Researcher: The binder covers a helix and its neighboring loops on a heavy-metal-associated domain-containing protein from Anaerolineaceae. It is a nanobody, numbered sequentially along its chain, as is the target.

Target: MNKTYTIPNIHCQHCVHTVKMELEGIEGVEKINVDLNTKKASVTFNPPEVEQTILKTLTEIGYPAES

Starting nanobody: QVQLQESGGGLVQAGGSLRLSCAASGNIDSNYVMGWYRQAPGKERELVASIFEGAPPYYADSVKGRFTISRDNAKNTVYLQMNSLKPEDTAVYYCAAADDSDEDGNFHRAEDIDYWGQGTQVTVSS

Here is the predicted structure of the unmutated complex.
């Protein structure tokens, strides 16, 4: 499954690196791209249930995704 | 000339607290990500925490809820408050800084760190 999230708190290179590192640590995340200019994270993951962990992690680290 | 100077390490019993300080020279300004790595005997350096202007702090999973990183821009100093210390926290703690304006630099990769402190020993006895 591939989904793109808008993450308004991304505003620096450190933000990008933090989000990449935290999501890469989630079991089932296969690919991630984070774009500083658009504030979007594109995540490939399997199975689809991993999305709940992705969204929870983003909120916990201070980078909540827009719904 | 010393760019980063740590202080506050020492010996403490499990469950105790320590506060580490890292004073940065003026050329390490608010454009730098600052934070802490640690190295236990026989282990590689591992990222502990980082802080950058306007961003949420980062913490390694092993220290979340116990350690707090903060920055005093007026003093150009970064602090690591370490609570509920465990013997597993025993290590040399290194202050680190990396320029965030460098698109290729990544504070979370030890090889991309621009400046390292000399290290301060933290020993947690059981």
């Amino acid at each position: 499954m591939n989904k793109t999230y808008t993450i308004p708190n991304i505003h620096c290179q450190h933000c990008v690196h933090t989000v990449k590192m935290e999501l890469e640590g989630i079991e089932g995340v296969e690919k991630i791209n984070v774009d500083l200019n658009t504030k979007k994270a594109s995540v490939t993951f399997n199975p689809p249930e991993v999305e709940q962990t992705i969204l929870k992690t983003l909120t916990e680290i201070g980078y909540p995704a827009e719904s | 000339q010393v760019q980063l100077q740590e202080s506050g390490g020492g010996l403490v019993q499990a469950g105790g607290s320590l506060r580490l300080s890292c004073a940065a020279s003026g050329n390490i300004d608010s454009n730098y990500v600052m934070g802490w790595y640690r190295q236990a005997p026989g282990k590689e350096r591992e990222l502990v925490a980082s802080i950058f202007e306007g961003a949420p702090p980062y913490y390694a999973d092993s220290v979340k809820g116990r350690f707090t990183i903060s920055r005093d821009n007026a003093k150009n100093t970064v602090y690591l408050q370490m609570n509920s210390l465990k013997p597993e926290d025993t290590a040399v703690y290194y202050c680190a800084a990396a320029d965030d304006s460098d698109e290729d630099g990544n504070f979370h990769r030890a090889e991309d760190i621009d400046y390292w402190g000399q290290g301060t020993q933290v020993t947690v006895s059981s």

How do they meet?

Modeller: The nanobody's CDR2 loop lies against target Cys12, His14, Met21, Gly62 and Tyr63, while CDR3 follows the helix from Gln13 to Met21. All structures and effects here are computed, with no experimental confirmation. Each step is compared with the parent, the best design so far.

Researcher: What does Ala98Gly do in the binder's CDR3?

Modeller: It is predicted to strengthen binding greatly, and the variant becomes the parent. Neither residue holds a contact with the target, and binder Tyr58 even loses its packing on target Met21, so contacts don't explain the gain. Glycine may let the loop settle differently.

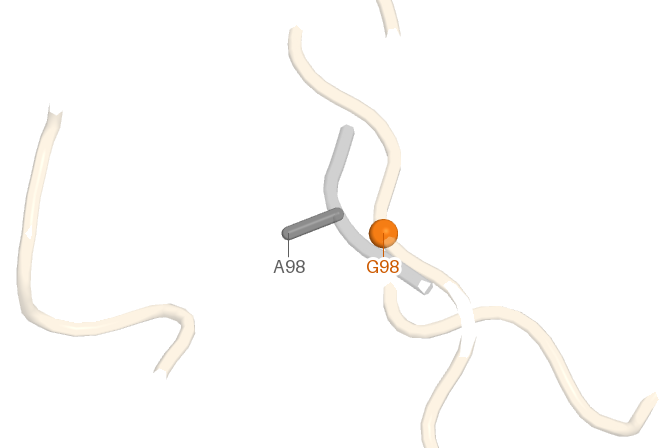
Ala98Gly, with no target residue near enough to draw; close-ups show old side chains in gray, new ones in orange and target residues in blue. In every panel, a dashed line is a polar contact in that particular model; the text counts only contacts that most of the models share.

Researcher: And Val33Thr in CDR1, with Asp100Tyr and Glu103Gln in CDR3?

Modeller: Predicted affinity is much lower, with no reliable placement of the binder. In the parent, Val33 rests on target His14, Glu103 grazes Gln13, and Asp100 hydrogen-bonds to the backbone of Gln13 and His14. A bulky tyrosine is unlikely to reproduce those bonds, though any of the three substitutions could contribute.

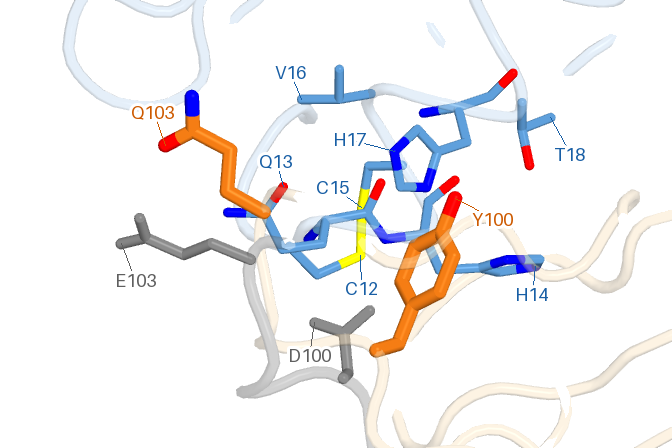
Asp100Tyr and Glu103Gln overlaid on the parent's pose, beside target Cys12 through Thr18.

Researcher: What about Ser50Glu in CDR2?

Modeller: This is computed to be highly unfavorable. Ser50 hydrogen-bonds to target His14, and with glutamate the complex has no dependable pose. The longer, charged side chain probably cannot fit where a small hydroxyl does.

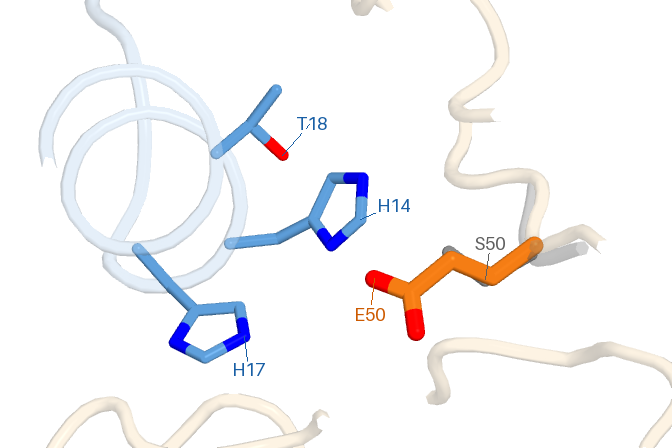
Ser50Glu with target His14, His17 and Thr18.

Researcher: How do Phe52Val and Tyr58Phe in CDR2 fare with Phe107Val in CDR3?

Modeller: They are expected to reduce affinity. Val52 keeps target His14 but no longer reaches Cys12, and Val107 gives up light contact with His14 and His17. Phe58 retains Thr18 and adds Met21. The two smaller side chains may cost more than that addition returns.

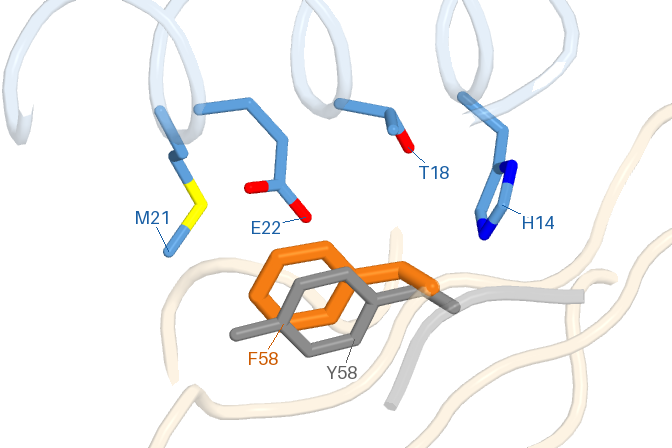
Tyr58Phe with target His14, Thr18, Met21 and Glu22.

Researcher: What happens with Asp100Asn alone?

Modeller: It is predicted to weaken binding sharply. Asn100 lies against target His14 and still bonds to its backbone, but loses the bond to Gln13 and the packing on Cys12 and Gln13. These residues sit at the start of the helix, where exposed backbone NH groups suit a negative charge. I infer that aspartate caps the helix better than a neutral amide can.

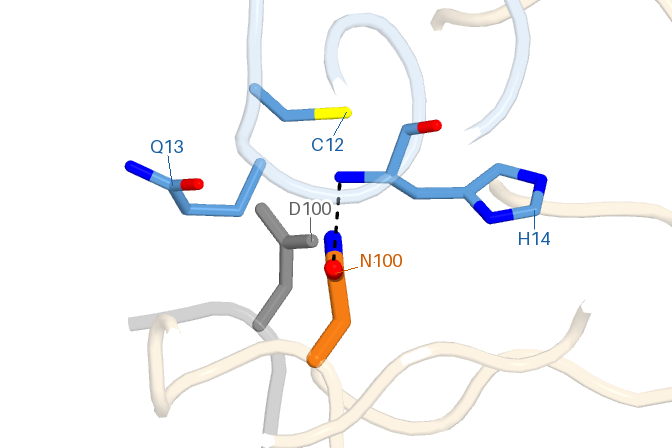
Asp100Asn with target Cys12, Gln13 and His14.

Researcher: And Asp100Glu with Gly105Phe and Asn106Arg, all in CDR3?

Modeller: The combination is predicted to be strongly deleterious and yields no credible complex. Glutamate keeps the charge but may overshoot the helix backbone. Gly105 and Asn106, which lie by target His17, both become much bulkier, so the cause remains open.

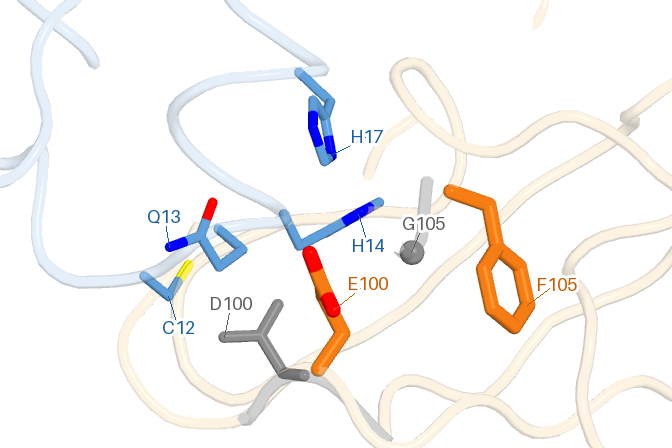
Asp100Glu and Gly105Phe overlaid on the parent's pose, near target Cys12, Gln13, His14 and His17.

Researcher: What does Asn106Met do by itself?

Modeller: Predicted affinity falls steeply. Asn106 sits against target His17, whereas the methionine variant cannot be placed with confidence. This spot may prefer a short, polar side chain.

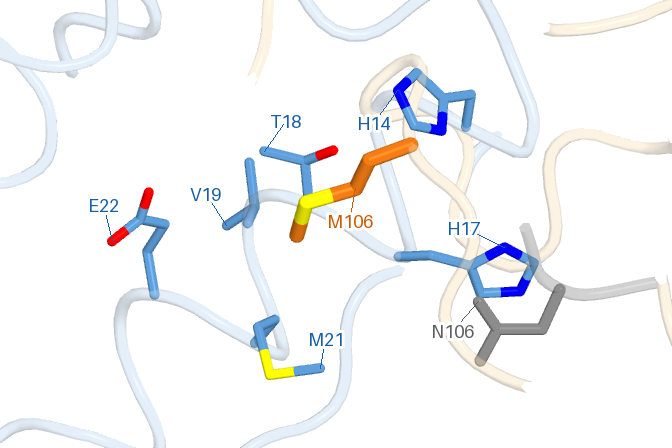
Asn106Met overlaid on the parent's pose, near target His17, Thr18 and Met21.

Researcher: How about Ser101Glu, Glu103Pro and His108Phe in CDR3?

Modeller: They are expected to enhance affinity, and all three carry into the new parent. His108 touches target His17 and Met21 and hydrogen-bonds to Thr18. Phe108 gives up that bond but spreads across His14, His17, Thr18 and Met21, a surface suited to a nonpolar ring. Glu101 and Pro103 only brush Gln13, while binder Asp100 and Asp102 gain backbone hydrogen bonds to it. Proline may steady the loop, but no single substitution can take the credit.

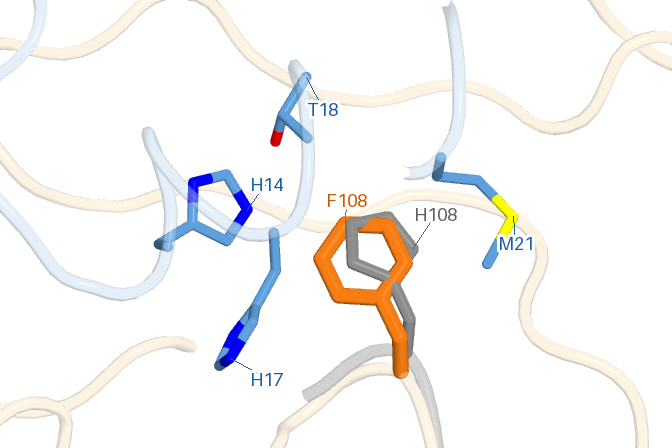
His108Phe with target His14, His17, Thr18 and Met21.

Researcher: What follows from Ser50Val, Glu53Pro and Tyr58Phe in CDR2?

Modeller: Predicted affinity is far lower, and the binding pose is uncertain. Valine cannot make Ser50's hydrogen bond to target His14. Proline could distort the loop where Glu53 skims His11, and Tyr58, now lying on Thr18, Met21 and Glu22, loses its hydroxyl. Their effects can't be separated.

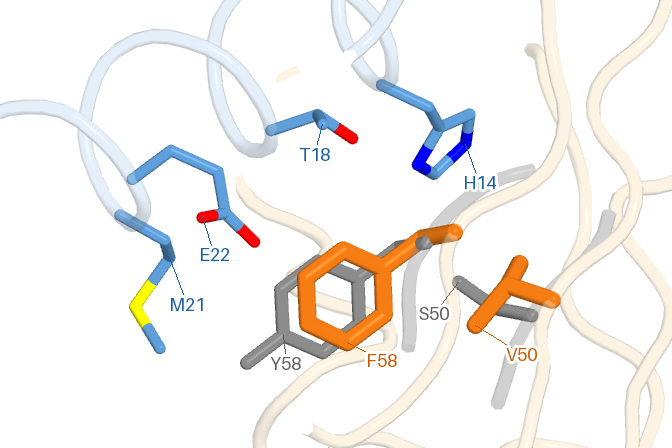
Tyr58Phe and Ser50Val with target His14, Thr18, Met21 and Glu22.

Researcher: And Asn106Asp, Phe108Tyr and Asp112Ser in CDR3?

Modeller: This step is computed to be unfavorable. Asp106 still meets target His17, Tyr108 keeps the ring's contacts and adds a hydrogen bond to Thr18, and position 112 stays off the interface. Binder Asp100 and Gly105 gain contacts too. However, framework Lys64 loses its salt bridge to target Glu22, even as Asp61 moves away from that like charge. These mixed changes don't clearly explain the result.

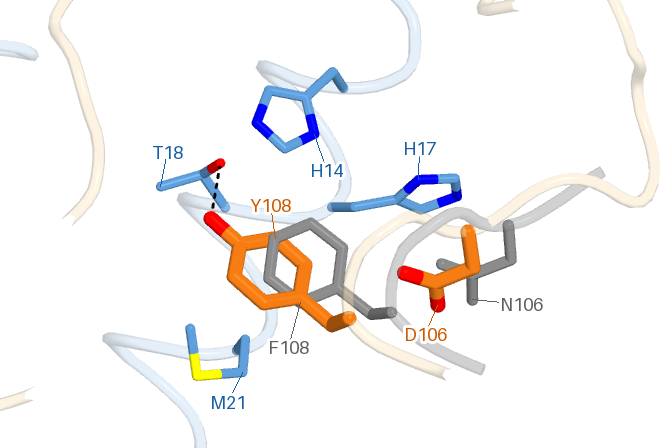
Phe108Tyr and Asn106Asp with target His14, His17, Thr18 and Met21.

Researcher: What about Asn106Leu?

Modeller: It is predicted to weaken binding. Leucine still touches target His17, and binder Asp100 picks up Cys12, but the backbones of Asp100 and Asp102 lose their bonds to Gln13. Taken with methionine, this suggests that a nonpolar residue here disturbs how CDR3 sits.

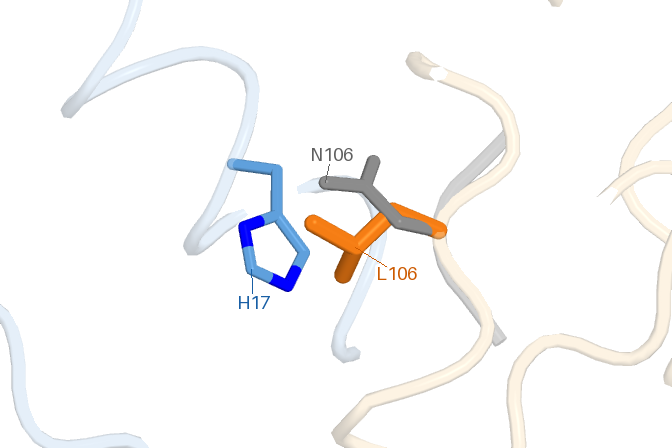
Asn106Leu with target His17.

Researcher: How do Tyr58His, Glu101Ser and Pro103Glu compare with the parent?

Modeller: They are expected to reduce affinity greatly, leaving no trustworthy pose. Positions 101 and 103, at the edge of target Gln13, revert to their starting residues. Histidine also offers a smaller, more polar ring to Thr18, Met21 and Glu22. Either region could be responsible.

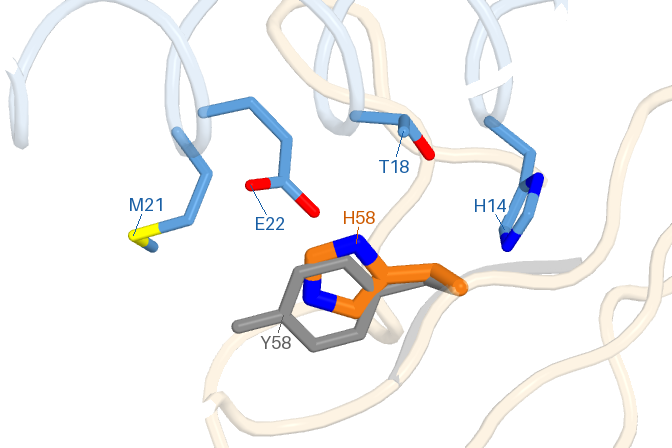
Tyr58His overlaid on the parent's pose, near target His14, Thr18, Met21 and Glu22.

Researcher: And Gly54Leu, Tyr58Arg and Gly105Tyr?

Modeller: The set is predicted to be severely deleterious, with no convincing docked arrangement. The parent's Gly54 bonds through its backbone to target His11, and Gly105 passes by Gln13 and His17. Large side chains may crowd or reshape both loops, while arginine removes the aromatic ring at 58.

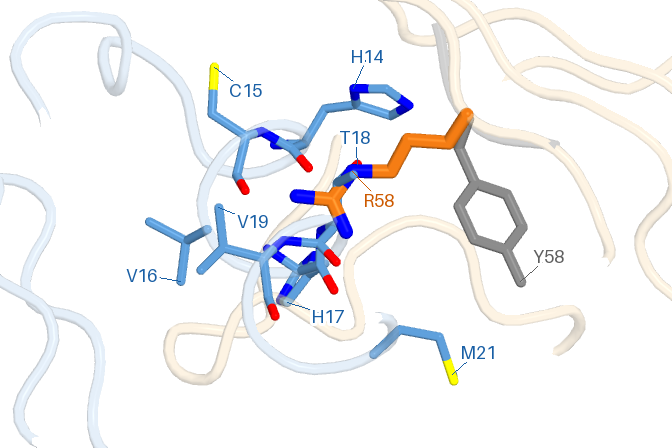
Tyr58Arg overlaid on the parent's pose, near target His14, Thr18 and Met21.

Researcher: What of Tyr58His with Pro103Glu and Phe108Tyr?

Modeller: Predicted affinity drops a long way. His58 loses target Thr18 but hydrogen-bonds to Glu22, Tyr108 bonds to His14 and Thr18, and binder Gly105 bonds to His17. Glu103 just brushes Gln13, as proline does. Meanwhile, the binder loses Lys64's salt bridge and Asp102's bond to Gln13. New hydrogen bonds apparently need not compensate for the contacts lost.

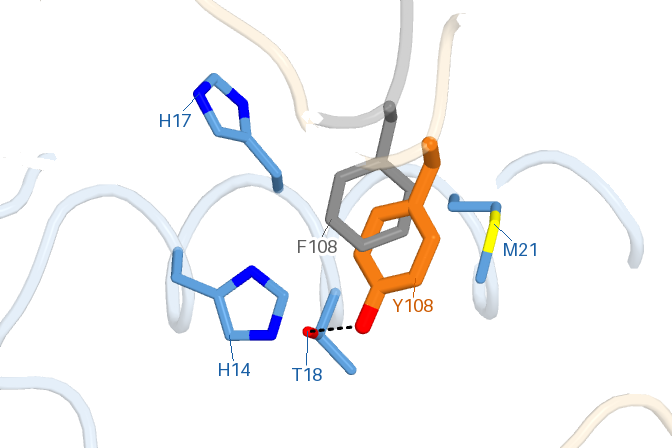
Phe108Tyr with target His14, His17, Thr18 and Met21.

Researcher: And Glu101Ser, Pro103Asp and Phe108Tyr?

Modeller: These are computed to be very unfavorable. Tyr108 retains only target His17 and Met21. Asp103 still grazes Gln13, but Ser101 does not, and the backbones of binder Asp100 and Asp102 release it. CDR3 seems to loosen at both places.

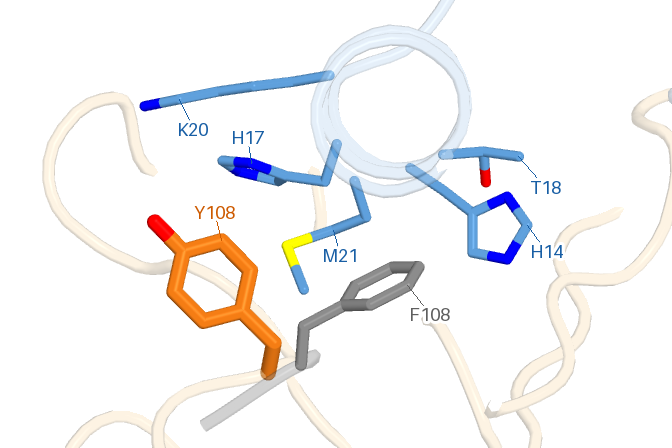
Phe108Tyr with target His14, His17, Thr18, Lys20 and Met21.

Researcher: What do Ser50Pro, Tyr58Phe and Phe108Ala do?

Modeller: They are predicted to weaken binding drastically, and no reliable pose emerges. Proline removes the hydroxyl that bonds to target His14, alanine removes the ring covering the helix, and position 58 loses its hydroxyl beside Glu22. The first two look costly, though neither is isolated.

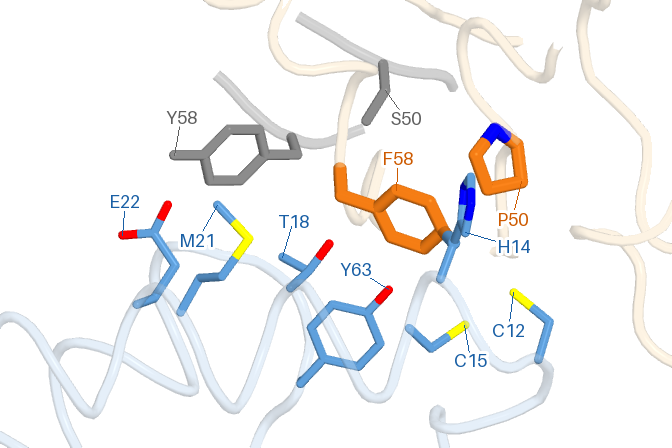
Tyr58Phe and Ser50Pro near target His14, Thr18, Met21 and Glu22.

Researcher: How does Phe52Leu fare?

Modeller: It is predicted to be neutral, so the parent keeps phenylalanine. Leucine covers the same target residues, Cys12 and His14. Since valine misses Cys12, nonpolar reach may matter more here than aromaticity.

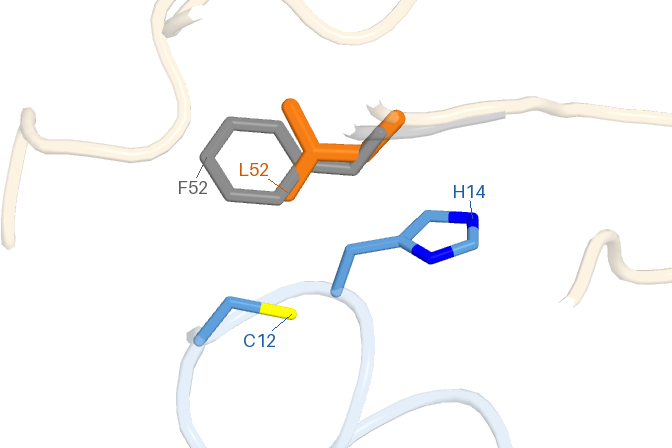
Phe52Leu with target Cys12 and His14.

Researcher: And Phe52Leu with Pro56Val and Tyr59Leu, all in CDR2?

Modeller: Predicted affinity is much lower, without a dependable pose. Leu52 is tolerated alone, which points to the other two substitutions or the combination. Pro56 nestles against target Gly62 and Tyr63 and may also shape CDR2, while Tyr59 makes only glancing contact with Glu22.

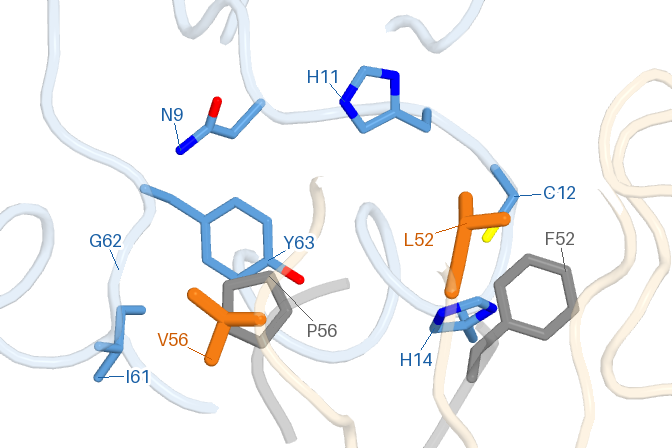
Pro56Val and Phe52Leu near target Cys12, His14, Gly62 and Tyr63.

Researcher: What about Tyr58Lys?

Modeller: It is expected to reduce affinity sharply, and the binder has no secure placement. Lysine could in principle pair with target Glu22, but its thin chain probably cannot replace a ring lying across Thr18, Met21 and Glu22.

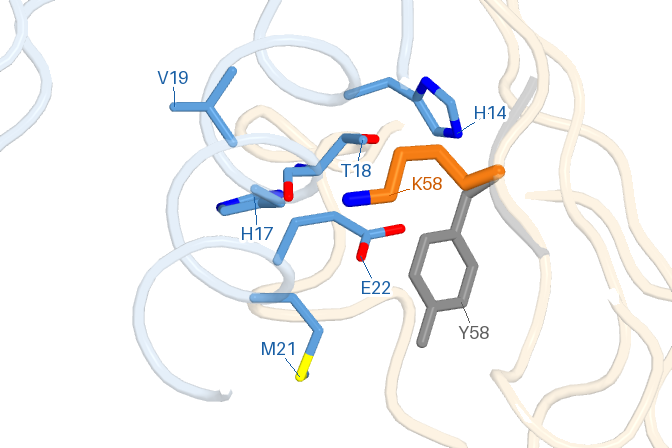
Tyr58Lys overlaid on the parent's pose, near target Thr18, Met21 and Glu22.

Researcher: Which design comes out best overall?

Modeller: The one carrying Ala98Gly, Ser101Glu, Glu103Pro and His108Phe. Its predicted affinity is far higher than the starting design's, although confidence in its interface is only moderate.

Final nanobody: QVQLQESGGGLVQAGGSLRLSCAASGNIDSNYVMGWYRQAPGKERELVASIFEGAPPYYADSVKGRFTISRDNAKNTVYLQMNSLKPEDTAVYYCAAGDDEDPDGNFFRAEDIDYWGQGTQVTVSS

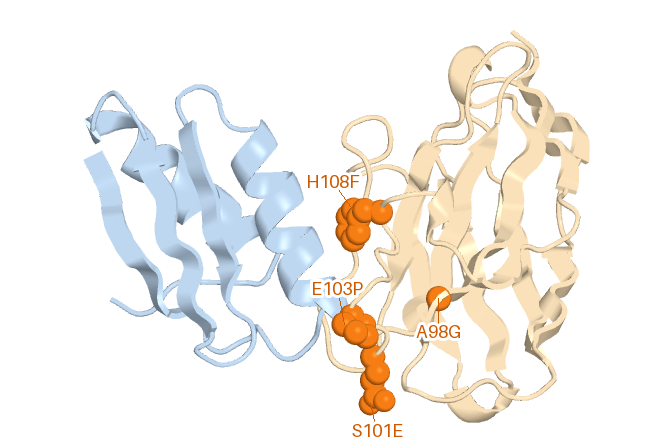
The final complex, with the target pale blue, the binder pale orange and side chains that differ from the start as orange spheres.

Researcher: So what does this target want from a binder?

Modeller: The predictions favor aspartate at binder position 100, bonding to the backbone of target Gln13 and His14. Around His14 they favor a small hydroxyl at 50 and a sizeable nonpolar side chain, phenylalanine or leucine, at 52. Along the helix, they favor short, polar Asn106 against His17 and the rings of Tyr58 and Phe108 over Thr18 and Met21.

Gly98 is favored without any steady target contact, whereas Glu101, Pro103 and Phe108 are supported only as a group. Binder Val33, Gly54 and Pro56, and Lys64's salt bridge to target Glu22, complete the modelled interface, though none is tested alone.

The predictions argue against removing the charge at 100, putting glutamate at 50, making 106 hydrophobic or replacing the ring at 58 with lysine. They also caution against adding hydrogen bonds at the expense of existing contacts along the helix.